User: An arginine on one loop of my target, a family 52 glycosyltransferase from the Vibrio harveyi group, meets both chains of an antibody Fv.

Target: MEKTFLFTQPISDLVTEDGKIELYKEISEKYNITVIKPHPRECTDYTKHFSCLVLDKFIPAEVLISPDDKNVHLYTLNSTSVLNLKEVNDNIQVDLLALDLHDFLTQWKTDKNLK

Starting Fv: VH: EVQLVQSGPELKKPGASVKVSCKASGYTFTDYDLNWVRQAPGQGLEWMGWIVISYRKITYADDFKGRFVFSLDTSVSTAYLQISSLKAEDTAVYYCEREEPPTNWGQGTLVTVSS VL: DIQVTQSPSSLSASVGDRVTITCITSTDVFIFLNWYQQKPGKVPKLLISGAFKLQPGVPSRFSGSGSGTDFTLTISSLQPEDVATYYCLQYNDIQATFGQGTKVEIK

How does the Fv sit around it?

Advisor: With each chain numbered sequentially, that is target Arg41. It forms a salt bridge with heavy Glu99, lies against heavy Trp50 and has backbone hydrogen bonds with CDR-L3. CDR-H2 covers target Phe58, while CDR-L1 and CDR-L2 reach target Pro10, Leu14 and Leu101. All structures here are predictions, and effects on binding are computed from them rather than measured.

User: Following heavy Trp50 to Tyr, at the ring against target Arg41, how does the mutant compare with the start?

Advisor: It is predicted to bind worse, so Trp stays. No reliable pose emerges, but the smaller ring may cover the arginine less well.

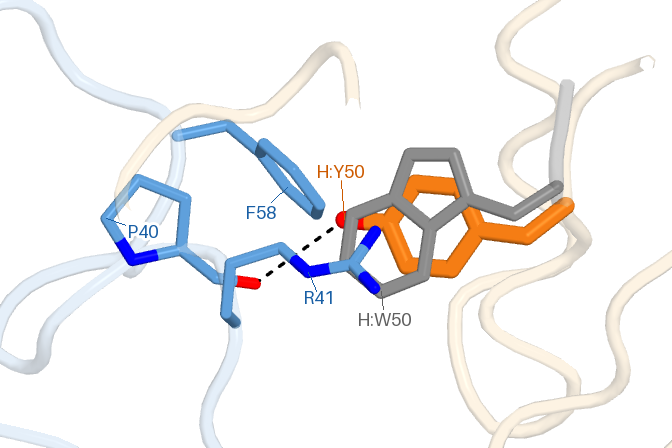
Heavy Trp50 to Tyr, with the old side chain gray, the new one orange, and target Pro40, Arg41 and Phe58 blue. These views use one predicted model apiece and draw its polar contacts as dashes; the text counts only contacts that most of the models share.

User: Heavy Lys57 in CDR-H2 rests on target Phe58. Does Lys57 to Arg make a better binder?

Advisor: Yes, it is the better binder in the prediction and becomes the best design so far. Arg keeps that contact, and its flat guanidinium group probably suits the aromatic ring better.

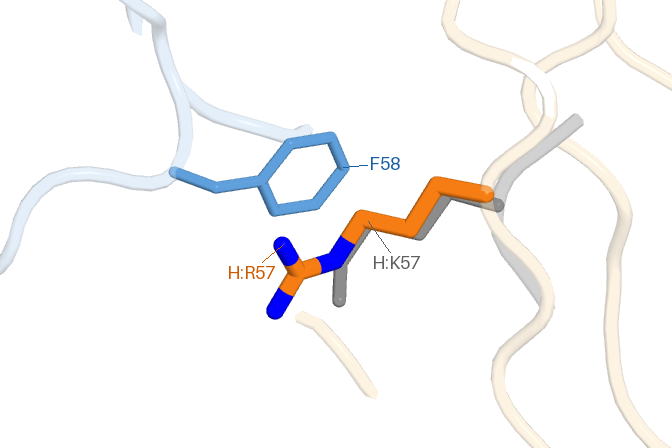
Heavy Lys57 to Arg beside target Phe58.

User: Light Phe32 in CDR-L1 touches target Gln9, Pro10, Ile11 and Leu101, and light Asn92 in CDR-L3 makes a backbone hydrogen bond to target His39. Does Phe32 to Tyr with Asn92 to Gly disrupt association?

Advisor: Yes, predicted association is severely disrupted, and both edits are dropped. The mutant has no dependable pose. The hydroxyl might crowd a snug site, or glycine might loosen the loop, but their effects cannot be separated.

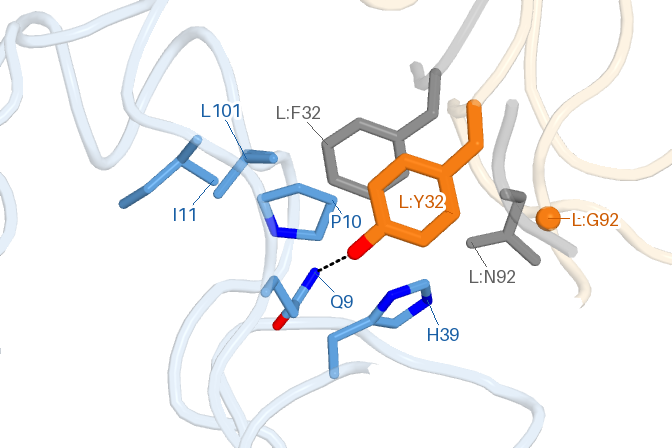
Light Phe32 to Tyr and Asn92 to Gly, with target Gln9, Pro10, Ile11, His39 and Leu101.

User: Heavy Pro101 in CDR-H3 sits against target Asp13, and light Gly50 in CDR-L2 grazes target Leu14. Tell me if Pro101 to Ala with Gly50 to Arg compromises binding.

Advisor: Yes, modelled binding is badly compromised, so neither is kept. With no trustworthy pose, I can only suggest that CDR-H3 loses rigidity or that arginine lacks room.

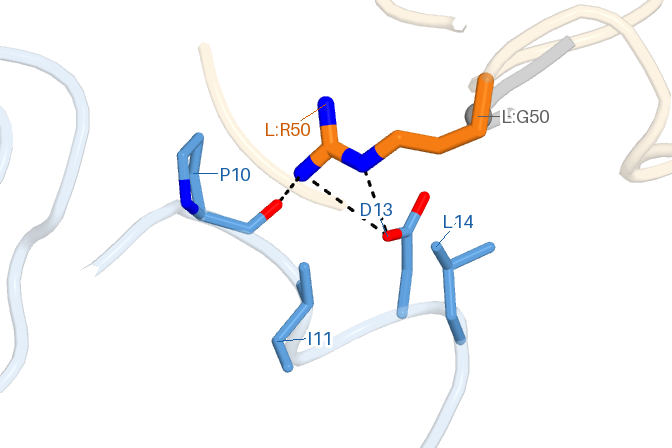
Light Gly50 to Arg near target Pro10, Ile11, Asp13 and Leu14.

User: Heavy Glu100 in CDR-H3 contacts target Cys43. Should I worry that Glu100 to Arg might wreck binding?

Advisor: Binding is predicted to worsen, so Glu stays. The mutant's placement is uncertain, though a long, positive side chain may be unwelcome near target Arg41.

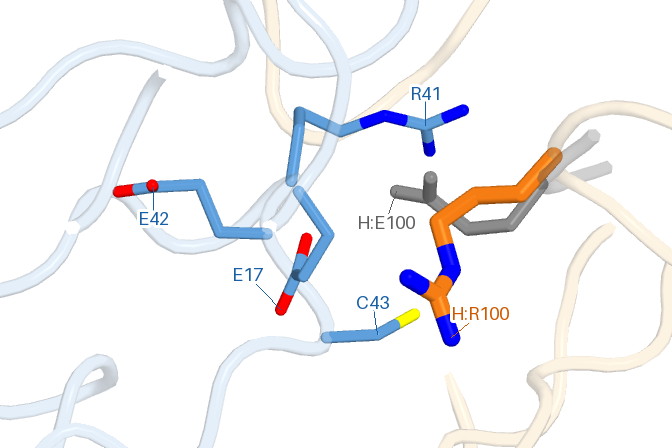
Heavy Glu100 to Arg, with target Glu17, Arg41, Glu42 and Cys43.

User: In CDR-H2, heavy Tyr55 lies on target Lys57 and Phe58, and heavy Arg57 shares that phenylalanine. Could Tyr55 to Leu with Arg57 to Ser give a tighter hold?

Advisor: No, a far looser hold is expected, and the pair is discarded. No convincing pose results. Both edits remove flat groups, which plausibly leaves target Phe58 poorly covered.

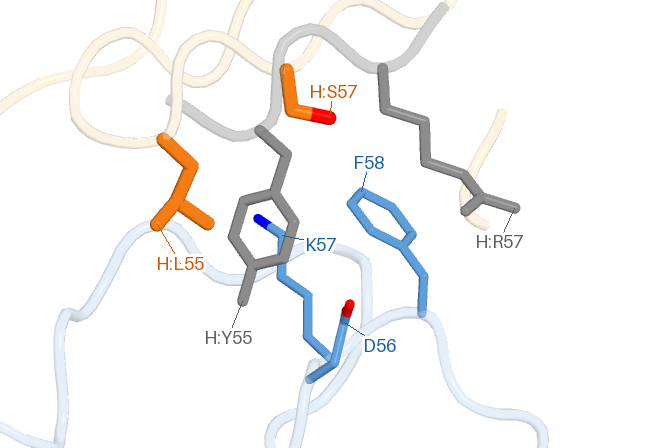
Heavy Tyr55 to Leu and Arg57 to Ser, with target Asp56, Lys57 and Phe58.

User: Light Lys53 in CDR-L2 sits near another positive charge, target Lys109. After Lys53 to Leu, how does binding compare with the best design so far?

Advisor: It is computed to be worse, so Lys remains. There is no firm pose to explain why removing a like charge fails to help. In the starting complex this lysine hydrogen-bonds to the backbone of target Asp13, so its polar tip may matter.

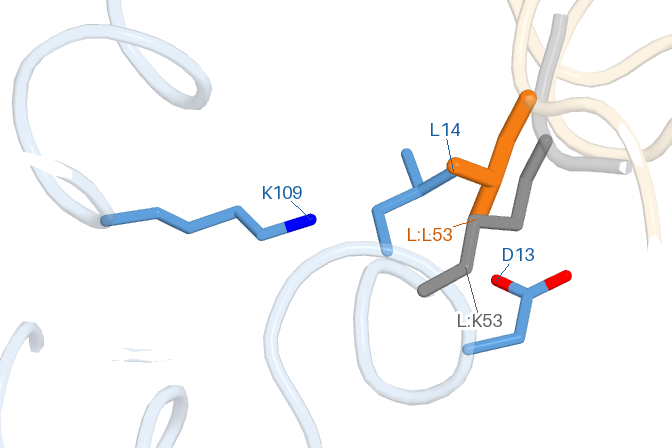
Light Lys53 to Leu near target Asp13, Leu14 and Lys109.

User: Light Asp93 in CDR-L3 only brushes target Arg41 in the best design so far. Is the Asp93 to Glu mutant a better binder?

Advisor: No, they are predicted to be on par, and Asp stays. Glu makes equally faint contact, suggesting that a longer acid gains nothing here.

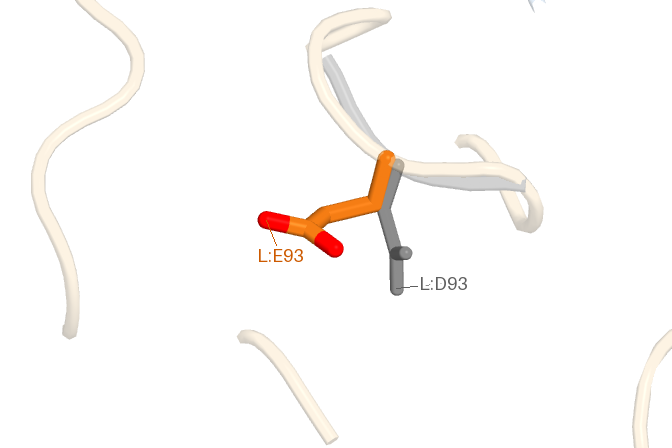
Light Asp93 to Glu, with no target residue close enough to draw.

User: Light Ala96, also in CDR-L3, hardly reaches target Arg41. Does Ala96 to Leu disrupt association?

Advisor: No, predicted association is strongly promoted, and Leu joins heavy Arg57 in the best design so far. It now presses against target Arg41, probably filling space that alanine leaves empty.

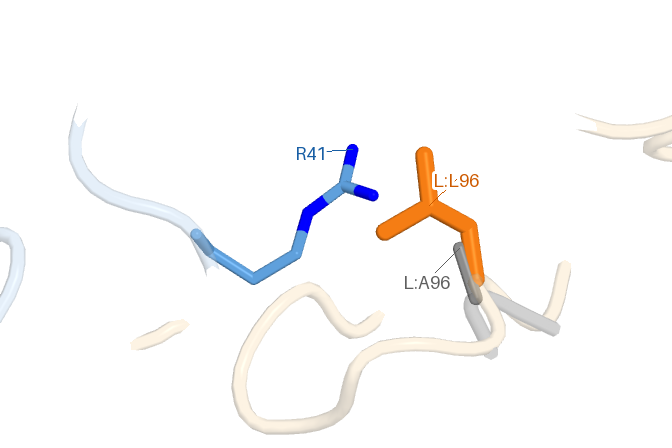
Light Ala96 to Leu beside target Arg41.

User: Heavy Pro102 in CDR-H3 has no consistent target contact. Tell me if Pro102 to His compromises binding.

Advisor: No, modelled binding is intact but no better, so Pro stays. His makes no lasting contact either. Heavy Glu100 moves from target Cys43 to hydrogen-bond with target Ser12, heavy Tyr32 picks up Cys43, and heavy Trp50 loses target Pro40. These shifts may cancel out.

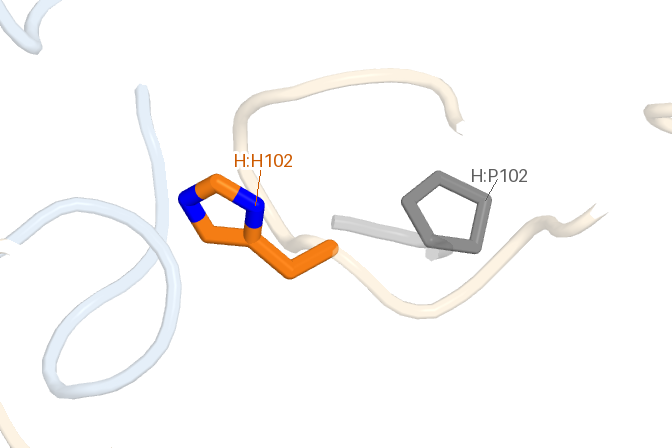
Heavy Pro102 to His, with the old binder laid onto the new pose and no target residue close enough to draw.

User: Heavy Tyr32 in CDR-H1 skims target Cys43. Should I worry about Tyr32 to Arg?

Advisor: No, it seems to leave predicted binding alone, and it is not adopted. Arg lies more fully against Cys43, but that contact apparently adds little.

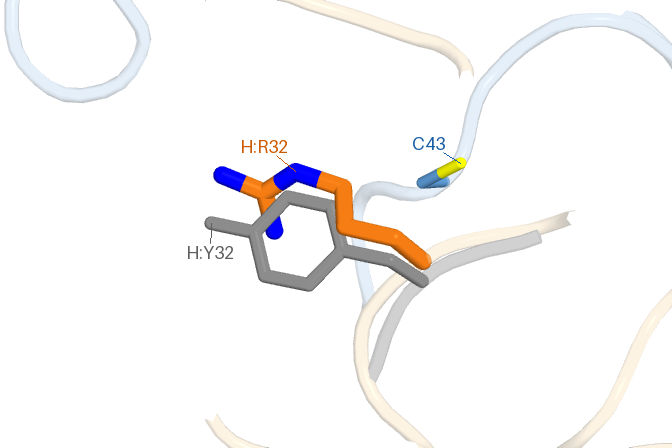
Heavy Tyr32 to Arg beside target Cys43.

User: Heavy Tyr55 covers target Asp56, Lys57 and Phe58 and hydrogen-bonds to that lysine's backbone. Light Phe32 still nestles among target Gln9, Pro10, Ile11 and Leu101. Could Tyr55 to Arg with Phe32 to Leu tighten the hold?

Advisor: No, the computed hold is much looser, so both rings stay. Arg forms a salt bridge with target Asp56 and keeps Phe58 but loses Lys57. Leu reaches only target Pro10, and heavy Trp50 loses target Pro40. The salt bridge seemingly cannot repay the lost packing, though neither edit can be blamed alone.

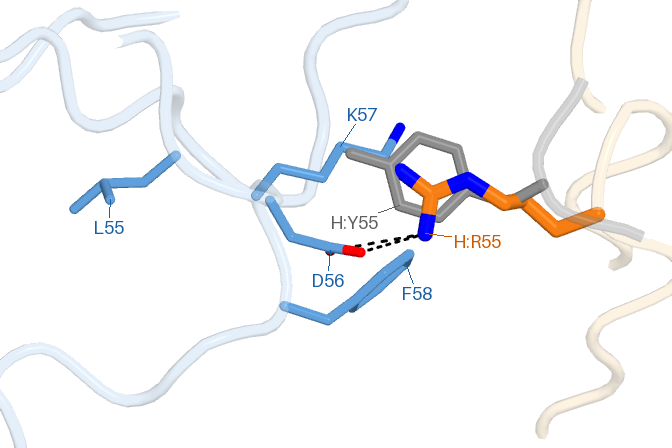
Heavy Tyr55 to Arg, with target Leu55, Asp56, Lys57 and Phe58.

User: Light Asp93 grazes target Arg41, while light Ile94 touches target Pro40 and Phe58 and makes a backbone hydrogen bond to Arg41. Following Asp93 to Tyr and Ile94 to Glu, how does the mutant compare?

Advisor: It is predicted to bind better than the best design so far, and both edits carry forward. Tyr lightly touches target His39 and Arg41. Glu keeps the backbone bond and the Phe58 contact, while both it and heavy Trp50 lack contact with target Pro40. Moving the negative charge along the loop might suit the nearby arginine, but the contacts do not clearly explain the gain.

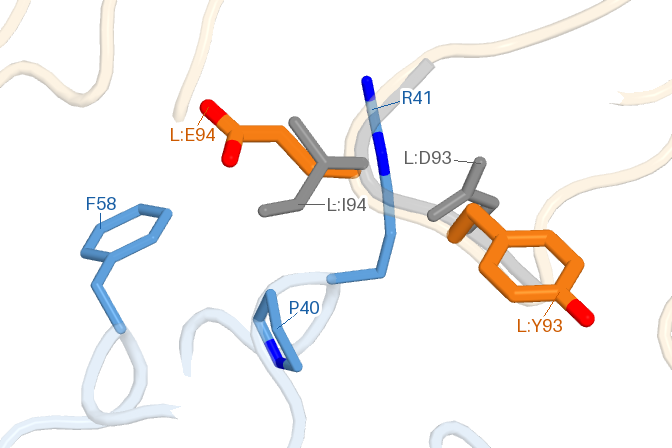
Light Asp93 to Tyr and Ile94 to Glu, with target Pro40, Arg41 and Phe58.

User: Heavy Glu100 rests on target Cys43, and light Ile31 in CDR-L1 on target Leu14 and Leu101. Does Glu100 to Gln with Ile31 to Val make a better binder?

Advisor: No, the prediction puts them on par, and neither is kept. Gln retains Cys43, while Val retains Leu101 but loses Leu14. This suggests that neither the acid's charge nor the extra methyl is essential.

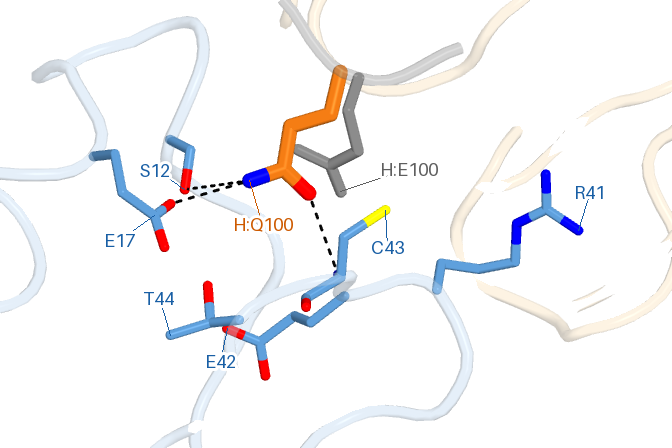
Heavy Glu100 to Gln, with target Ser12, Glu17, Arg41 and Cys43.

User: Heavy Asn35 in CDR-H1 hydrogen-bonds to target Arg41. Does Asn35 to Pro, together with heavy Glu100 to Asp at the target Cys43 contact, disrupt association?

Advisor: Yes, modelled association is disrupted, so both are dropped. Pro loses the hydrogen bond. Asp stays on target Cys43 and bonds to its backbone but sits near the like charge of target Glu17, and light Phe30 loses target Thr80. The missing bond, the repulsion or both could be responsible.

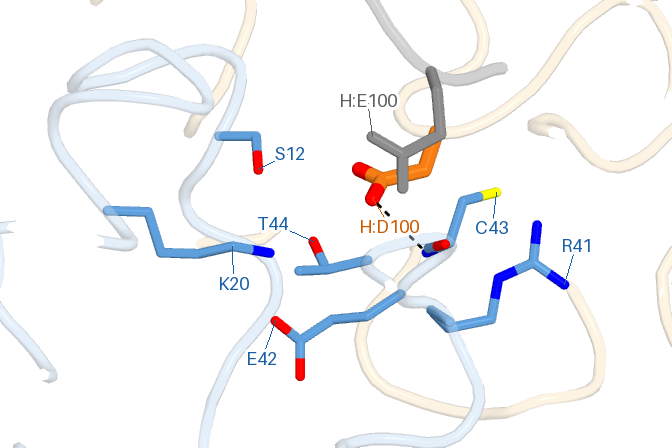
Heavy Glu100 to Asp, with target Ser12, Lys20, Arg41 and Cys43.

User: Which design comes out best overall?

Advisor: The one carrying heavy Lys57 to Arg and light Asp93 to Tyr, Ile94 to Glu and Ala96 to Leu. It is predicted to bind far better than the start, with moderate confidence in its interface.

Final Fv: VH: EVQLVQSGPELKKPGASVKVSCKASGYTFTDYDLNWVRQAPGQGLEWMGWIVISYRRITYADDFKGRFVFSLDTSVSTAYLQISSLKAEDTAVYYCEREEPPTNWGQGTLVTVSS VL: DIQVTQSPSSLSASVGDRVTITCITSTDVFIFLNWYQQKPGKVPKLLISGAFKLQPGVPSRFSGSGSGTDFTLTISSLQPEDVATYYCLQYNYEQLTFGQGTKVEIK

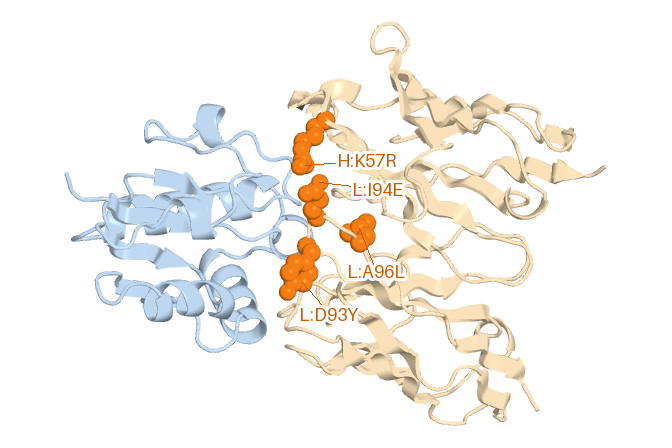
The final complex, with the target pale blue, the binder pale orange and the side chains that differ from the start as orange spheres.

User: What does this target want from a binder?

Advisor: The predictions favor enclosing target Arg41 with an acid at heavy 99, a hydrogen-bonding Asn at heavy 35, a broad Trp ring at heavy 50 and Leu at light 96, the clearest gain from a single edit. Around target Phe58 they favor the flat side chains of heavy Tyr55 and Arg57, and at the target Pro10 patch, light Phe32. Light Tyr93 and Glu94 are favored as a pair.

They disfavor a smaller ring at heavy 50, Arg at heavy 100 and Leu in place of light Lys53. On evidence from paired edits only, they also argue against replacing heavy Tyr55 or light Phe32, and against adding or removing glycine or proline where the loops touch the target.